# Designing a minibinder for a Deinococcus thiol-specific antioxidant protein

The target is the alkyl hydroperoxide reductase/thiol specific antioxidant/Mal allergen protein from Deinococcus.

Target sequence: MLSTLVALTALQVAPPLRVRDDAGRARLVKPTTRPLLLSFWATWCPPCREELPRLAEAARGGRVQVLAVNYGESPAQVRAYLKRAGLGALPVAFAGPAELNAWPLPGLPASALVDTRGALKAVQYGPLGAAQLKRWLDALPR

Starting binder: MKIFNIEIEAEDEKGRRWYRLKKLIAPDSTTNLDAMKAAVAYVRREEKRLHRPFKLITIWVEEEQ

Structure prediction before any mutation:
Amino acid sequence: MLSTLVALTALQVAPPLRVRDDAGRARLVKPTTRPLLLSFWATWCPPCREELPRLAEAARGGRVQVLAVNYGESPAQVRAYLKRAGLGALPVAFAGPAELNAWPLPGLPASALVDTRGALKAVQYGPLGAAQLKRWLDALPR
Amino acid sequence: MKIFNIEIEAEDEKGRRWYRLKKLIAPDSTTNLDAMKAAVAYVRREEKRLHRPFKLITIWVEEEQ
Repeated sequence: MLSTLVALTALQVAPPLRVRDDAGRARLVKPTTRPLLLSFWATWCPPCREELPRLAEAARGGRVQVLAVNYGESPAQVRAYLKRAGLGALPVAFAGPAELNAWPLPGLPASALVDTRGALKAVQYGPLGAAQLKRWLDALPR
Repeated sequence: MKIFNIEIEAEDEKGRRWYRLKKLIAPDSTTNLDAMKAAVAYVRREEKRLHRPFKLITIWVEEEQ
């Protein structure tokens, strides 16, 4: 039985997180082979916008998978903003209040770290600075 | 029963670091989210007891194996 790899791909993050793609198609966020860094943001949130380049760099760095979850805005609006900002490669998905209700998100920006088993490991309230991101990455298993 | 090691970082009203490391012994059905909620509740009780607001910065939860 080839259960090892299949079991990893069958897990869901906890709490469950349902997001939408640009066409409005829903999917459940799943853990990956690397820890998942979720960033919750909106274009109207200045400190959110200020951290996006750091998130893009983290995504390229290979230590975490990154998903920037946009709060309640249209894909067209968000994609236009990201193109203007030079961040078109940033992995983005879309969610609203109903999808985020179970997550401990008191406001924006907020970040969450999810391990490879899909368990919520950490929450950052407010901007995720480079030092805190480094501490999170250093605490993760290789 | 399972054990969670919970690291809480906050700032007090003057921006000074407030840091706690807590151990939570809980039923086997307890999730990491439950442990985080317990951590937030602990901080809010401490605010009330000390008459001091705290700004939560980060919470880290580790289930002990």

All structures and binding effects here are computed, and only experiments could confirm them.

## The pairing strand and the helix beside it

Q: Binder L56 rests against target Y125, and binder I57 pairs with that tyrosine's backbone. What do L56D and I57V do?

A: Predicted binding is improved, and this variant becomes the baseline. D56 only grazes target Q124 through P127, while V57 keeps the backbone bond and also packs against Y125. Binder T58 shifts its hydrogen bond from target V123 to Q124. Position 56 may suit a polar residue, though either mutation could be responsible.

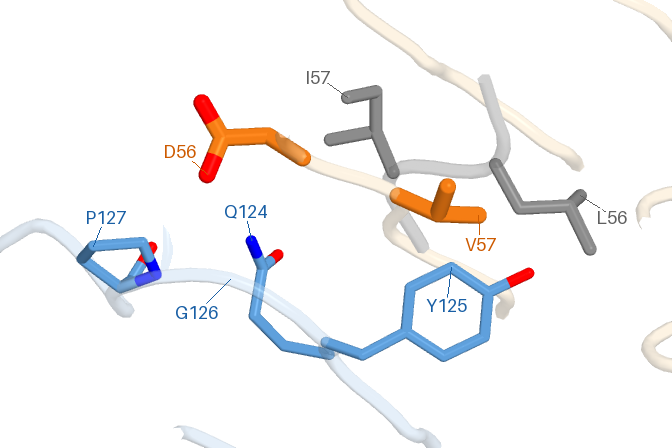
L56D and I57V, with old side chains in gray and new ones in orange, beside target Q124, Y125, G126 and P127 in blue. Here and below, any dashes link polar atoms that lie close in one sampled model; the description keeps to bonds found in a majority of the models.

Q: Binder L33 sits against target P15 and P104, and binder D56 skims target Q124 through P127. What about L33V with D56E?

A: Predicted binding is reduced. V33 meets target A14, P15 and L120 but leaves P104, while E56 stays peripheral. Valine may be too short to span both prolines.

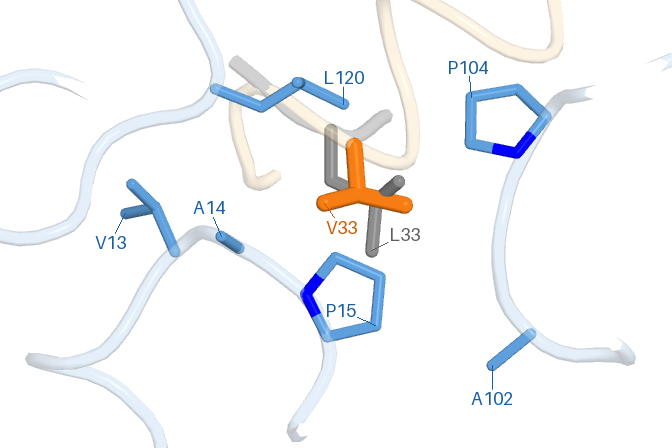
L33V beside target A14, P15, P104 and L120.

Q: Binder M36 lies against target P104, L120, A122 and V123, and binder V61 pairs with target K121. How do M36G and V61L fare?

A: They reduce predicted binding. G36 merely brushes target P104, while L61 keeps the pairing and reaches target L120. Glycine probably leaves a hydrophobic gap and may loosen the helix.

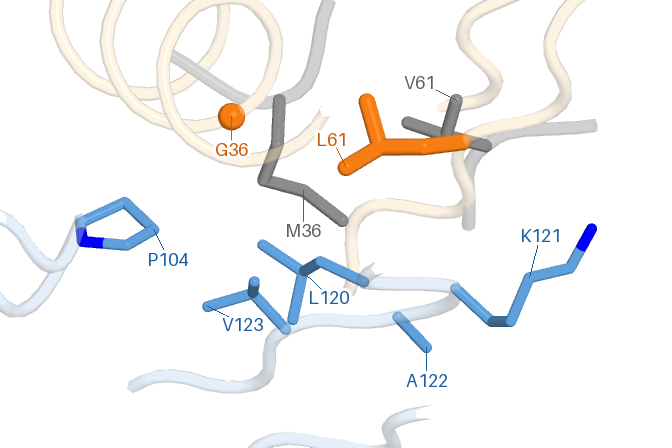
M36G and V61L near target P104 and L120 through V123.

Q: Binder L33 contacts target P15 and P104, binder K37 grazes target A102 and P104, and binder V40 meets target Y125. What follows from L33I, K37W and V40F?

A: Predicted binding is greatly reduced. I33 adds target L120, W37 rests on target P104, and F40 meets target P106 and Y125. These contacts do not explain the drop, though the combined bulk could crowd the helix.

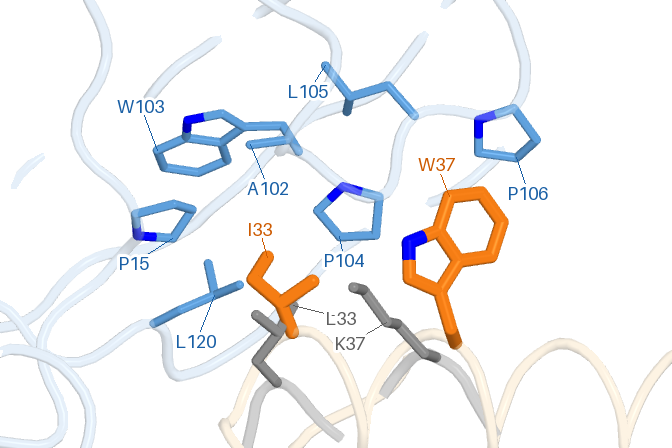
L33I and K37W near target P15, P104 and L120.

Q: Binder V40 touches target Y125, and binder I59 pairs with target V123. What happens with V40A and I59F?

A: This variant sharply reduces predicted binding. A40 nearly loses target Y125, while F59 packs against it and keeps its backbone bond. A ring from the strand may be a poor substitute for packing from the helix.

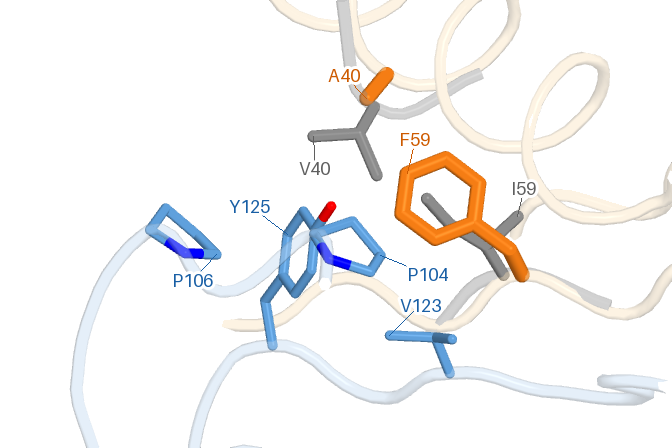
V40A and I59F beside target P104, P106, V123 and Y125.

Q: Binder L33 meets target P15 and P104, binder R44 lies on target P106, and binder K55 skims target Y125 and G126. How about L33I, R44E and K55T?

A: The reduction in predicted binding is large. I33 trades target P104 for A14 and L120, E44 scarcely reaches target P106, and T55 remains marginal. Lost proline packing could matter, as could the more negative charge.

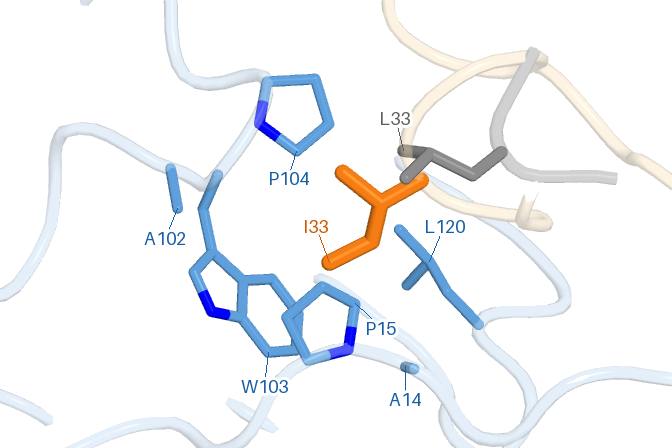
L33I beside target A14, P15, P104 and L120.

## Along the strand

Q: Binder W60 nestles among target L113, K121, A122, W136, A139 and L140. What does W60T do?

A: Predicted binding is greatly reduced. T60 makes only glancing contact with target K121 and A122. This lone mutation suggests that the broad, mostly hydrophobic pocket needs a large side chain to fill it.

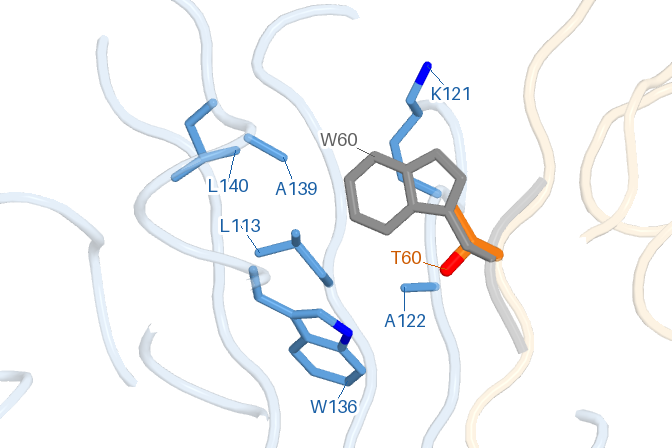
W60T among target L113, K121, A122, W136, A139 and L140.

Q: Binder V61 pairs with the backbone of target K121. What does V61L do alone?

A: Predicted binding is essentially unchanged, so the baseline keeps valine. L61 preserves the pairing and adds a hydrogen bond from its backbone to target K121. This tolerance points to M36G as the likely cause of the loss when the two were combined.

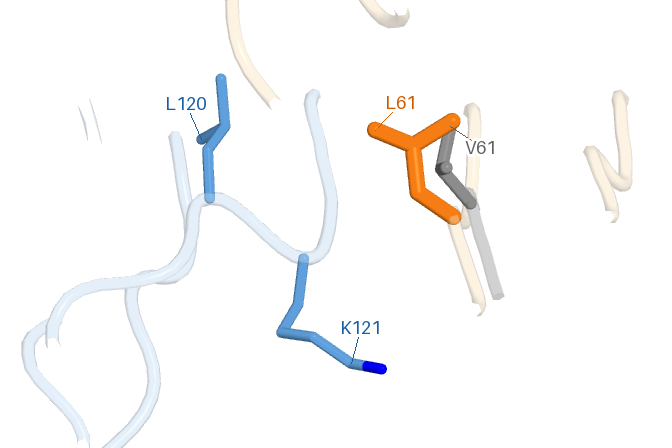
V61L beside target L120 and K121.

Q: Binder R44 contacts target P106, binder K55 brushes target Y125 and G126, and binder V57 pairs and packs with target Y125. What comes of R44V, K55L and V57A?

A: Together they strongly reduce predicted binding. V44 has no lasting target contact, L55 stays marginal, and A57 retains both interactions with target Y125. Both variants that replace R44 weaken contact with target P106, but both also replace binder K55, so the cause remains uncertain.

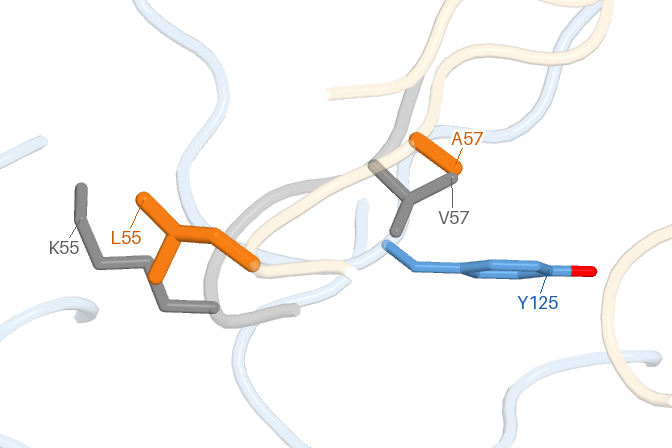
V57A and K55L beside target Y125.

## The hydrophobic patches

Q: Binder L33 touches target P15 and P104, binder V40 touches target Y125, and binder V61 pairs with target K121. What about L33W, V40Y and V61W?

A: Predicted binding is greatly reduced. No reliable bound arrangement emerges, so there are no new contacts to interpret. Three large rings may be too much together, but none can be singled out.

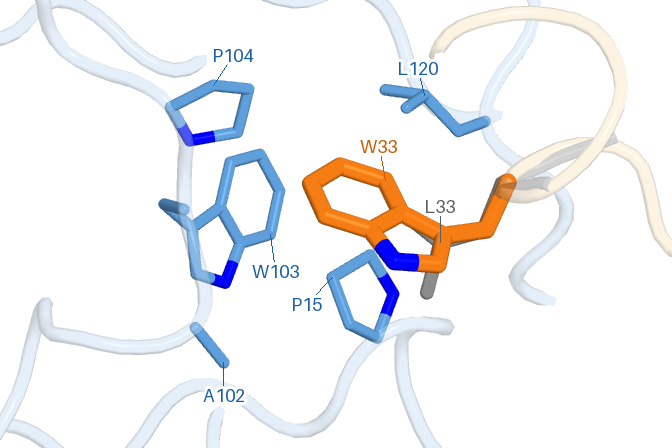
L33W with target P15, W103, P104 and L120.

Q: Binder M36 fits against target P104, L120, A122 and V123. How does M36F fare?

A: It reduces predicted binding. F36 keeps all those neighbors and adds target K121, so lost contacts are not the explanation. A rigid ring may fit less comfortably than flexible methionine.

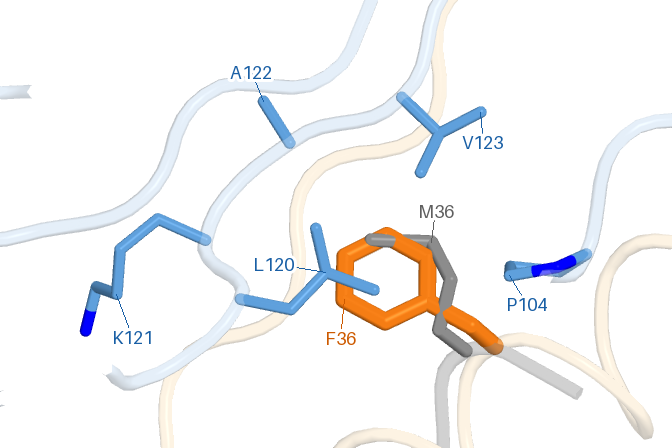
M36F among target P104 and L120 through V123.

Q: Binder W60 fills the pocket of target L113, K121, A122, W136, A139 and L140. What is the effect of W60Y?

A: Predicted binding is reduced. Y60 hydrogen-bonds to the backbone of target A139 but loses L113, W136 and L140. Tyrosine costs less than threonine did, which suggests that hydrophobic coverage matters most here.

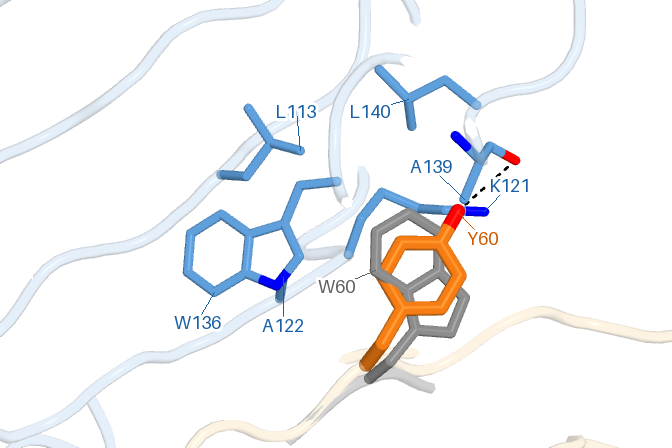
W60Y among target L113, K121, A122, W136, A139 and L140.

## The middle of the strand

Q: Binder I25 has no persistent target contact, and binder V57 pairs and packs with target Y125. Binder T58 hydrogen-bonds to target Q124 and touches Q132 and W136. What do I25K, V57I and T58N bring?

A: They improve predicted binding, and all three enter the baseline. K25 still makes no steady contact, and I57 keeps valine's interactions. N58 retains threonine's partners and adds a hydrogen bond to target W136, a plausible source of the gain, although no variant isolates it.

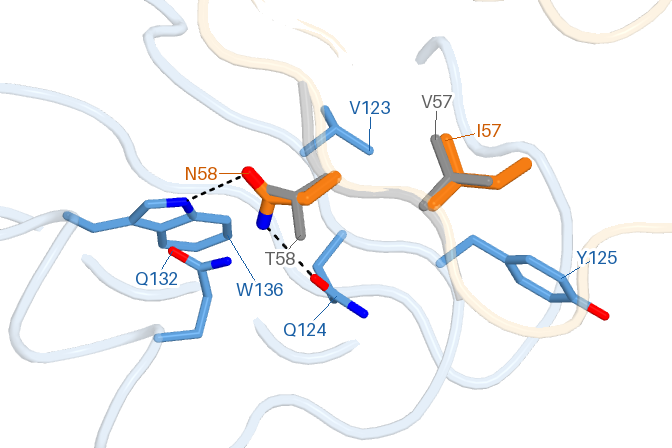
T58N and V57I near target Q124, Y125, Q132 and W136.

## The helix and its preceding loop

Q: Binder L33 rests on target P15 and P104. What does L33F change?

A: Predicted binding is improved, and F33 joins the baseline. Its ring keeps both prolines and adds target A14, W103 and L120, apparently covering the patch more fully. Binder K37 also settles against target P104, and binder D56 hydrogen-bonds to target Q124.

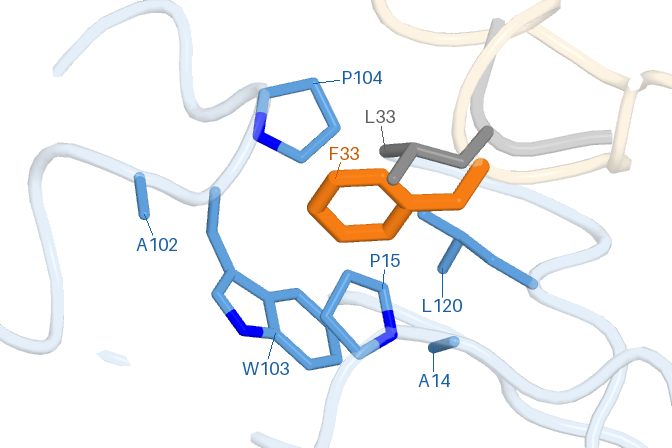
L33F among target A14, P15, W103, P104 and L120.

Q: Binder D28 grazes target Q12, while binder M36 contacts target P104, L120, A122 and V123. How do D28M and M36I perform?

A: The pair reduces predicted binding. M28 makes no stable contact, and I36 keeps only target L120 and V123. Binder F33 also loses target W103. Branched isoleucine probably lacks methionine's reach, though D28M may contribute.

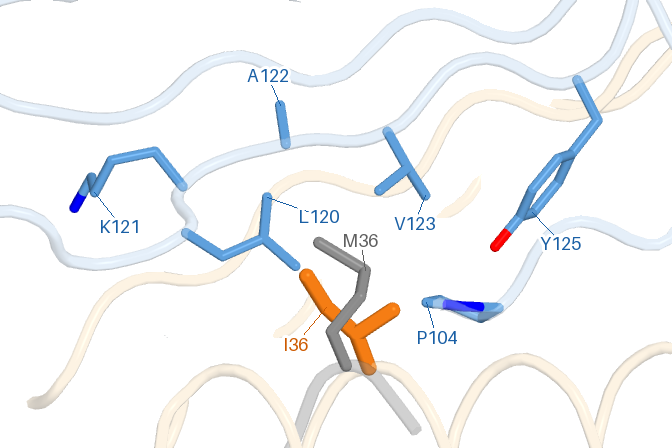
M36I near target P104, L120, A122 and V123.

Q: Binder T30 brushes target Q12, and binder D56 hydrogen-bonds to target Q124. What happens with T30I and D56E?

A: Predicted binding is about unchanged, and the baseline stays. I30 still skims target Q12, while E56 loses the bond to target Q124, so that bond seems dispensable. This also hints that L33V drove the earlier loss alongside D56E, although the baseline differed.

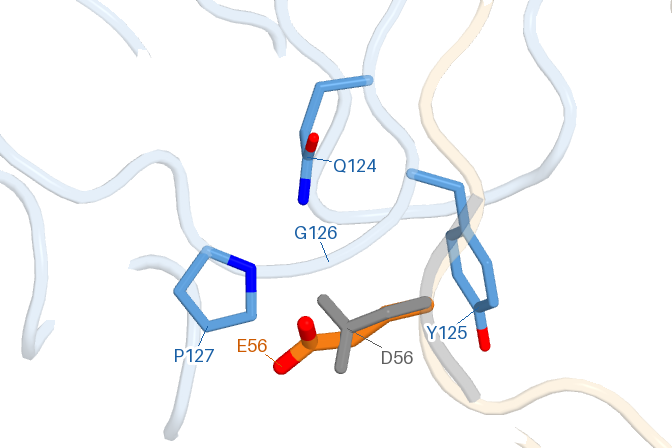
D56E beside target Q124, Y125, G126 and P127.

## The whole interface

The best design carries I25K, L33F, L56D and T58N, with position 57 back at isoleucine. Its predicted binding is greatly improved over the start, and its interface is modelled with confidence.

Final binder: MKIFNIEIEAEDEKGRRWYRLKKLKAPDSTTNFDAMKAAVAYVRREEKRLHRPFKDINIWVEEEQ

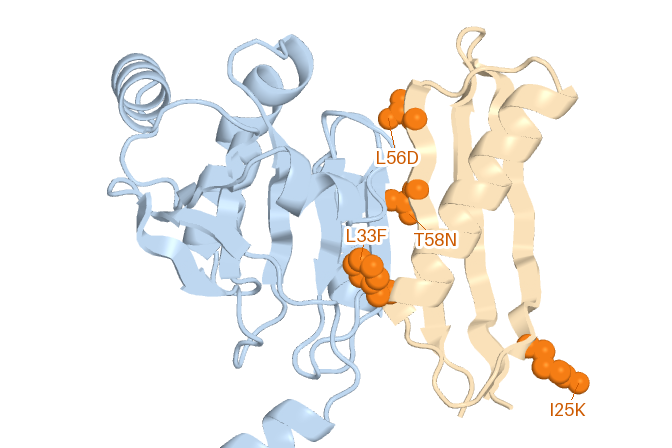
The final complex, with the target in pale blue, the binder in pale orange and side chains that differ from the start as orange spheres.

The predictions favor a binder strand whose positions 57, 59 and 61 pair with the backbones of target Y125, V123 and K121. Binder E62 adds a salt bridge to target K121. Tryptophan is preferred at 60, where smaller residues give up hydrophobic coverage. Polar residues appear to suit 56 and 58, near target Q124, though that evidence comes from combined mutations.

On the binder helix, the predictions favor phenylalanine at 33, spanning target P15 and P104, and flexible methionine at 36, against target L120 through V123. More tentatively, they favor keeping binder V40 and R44 beside target P106. They argue against shrinking position 60, placing glycine, isoleucine or phenylalanine at 36, and adding several bulky aromatics at once.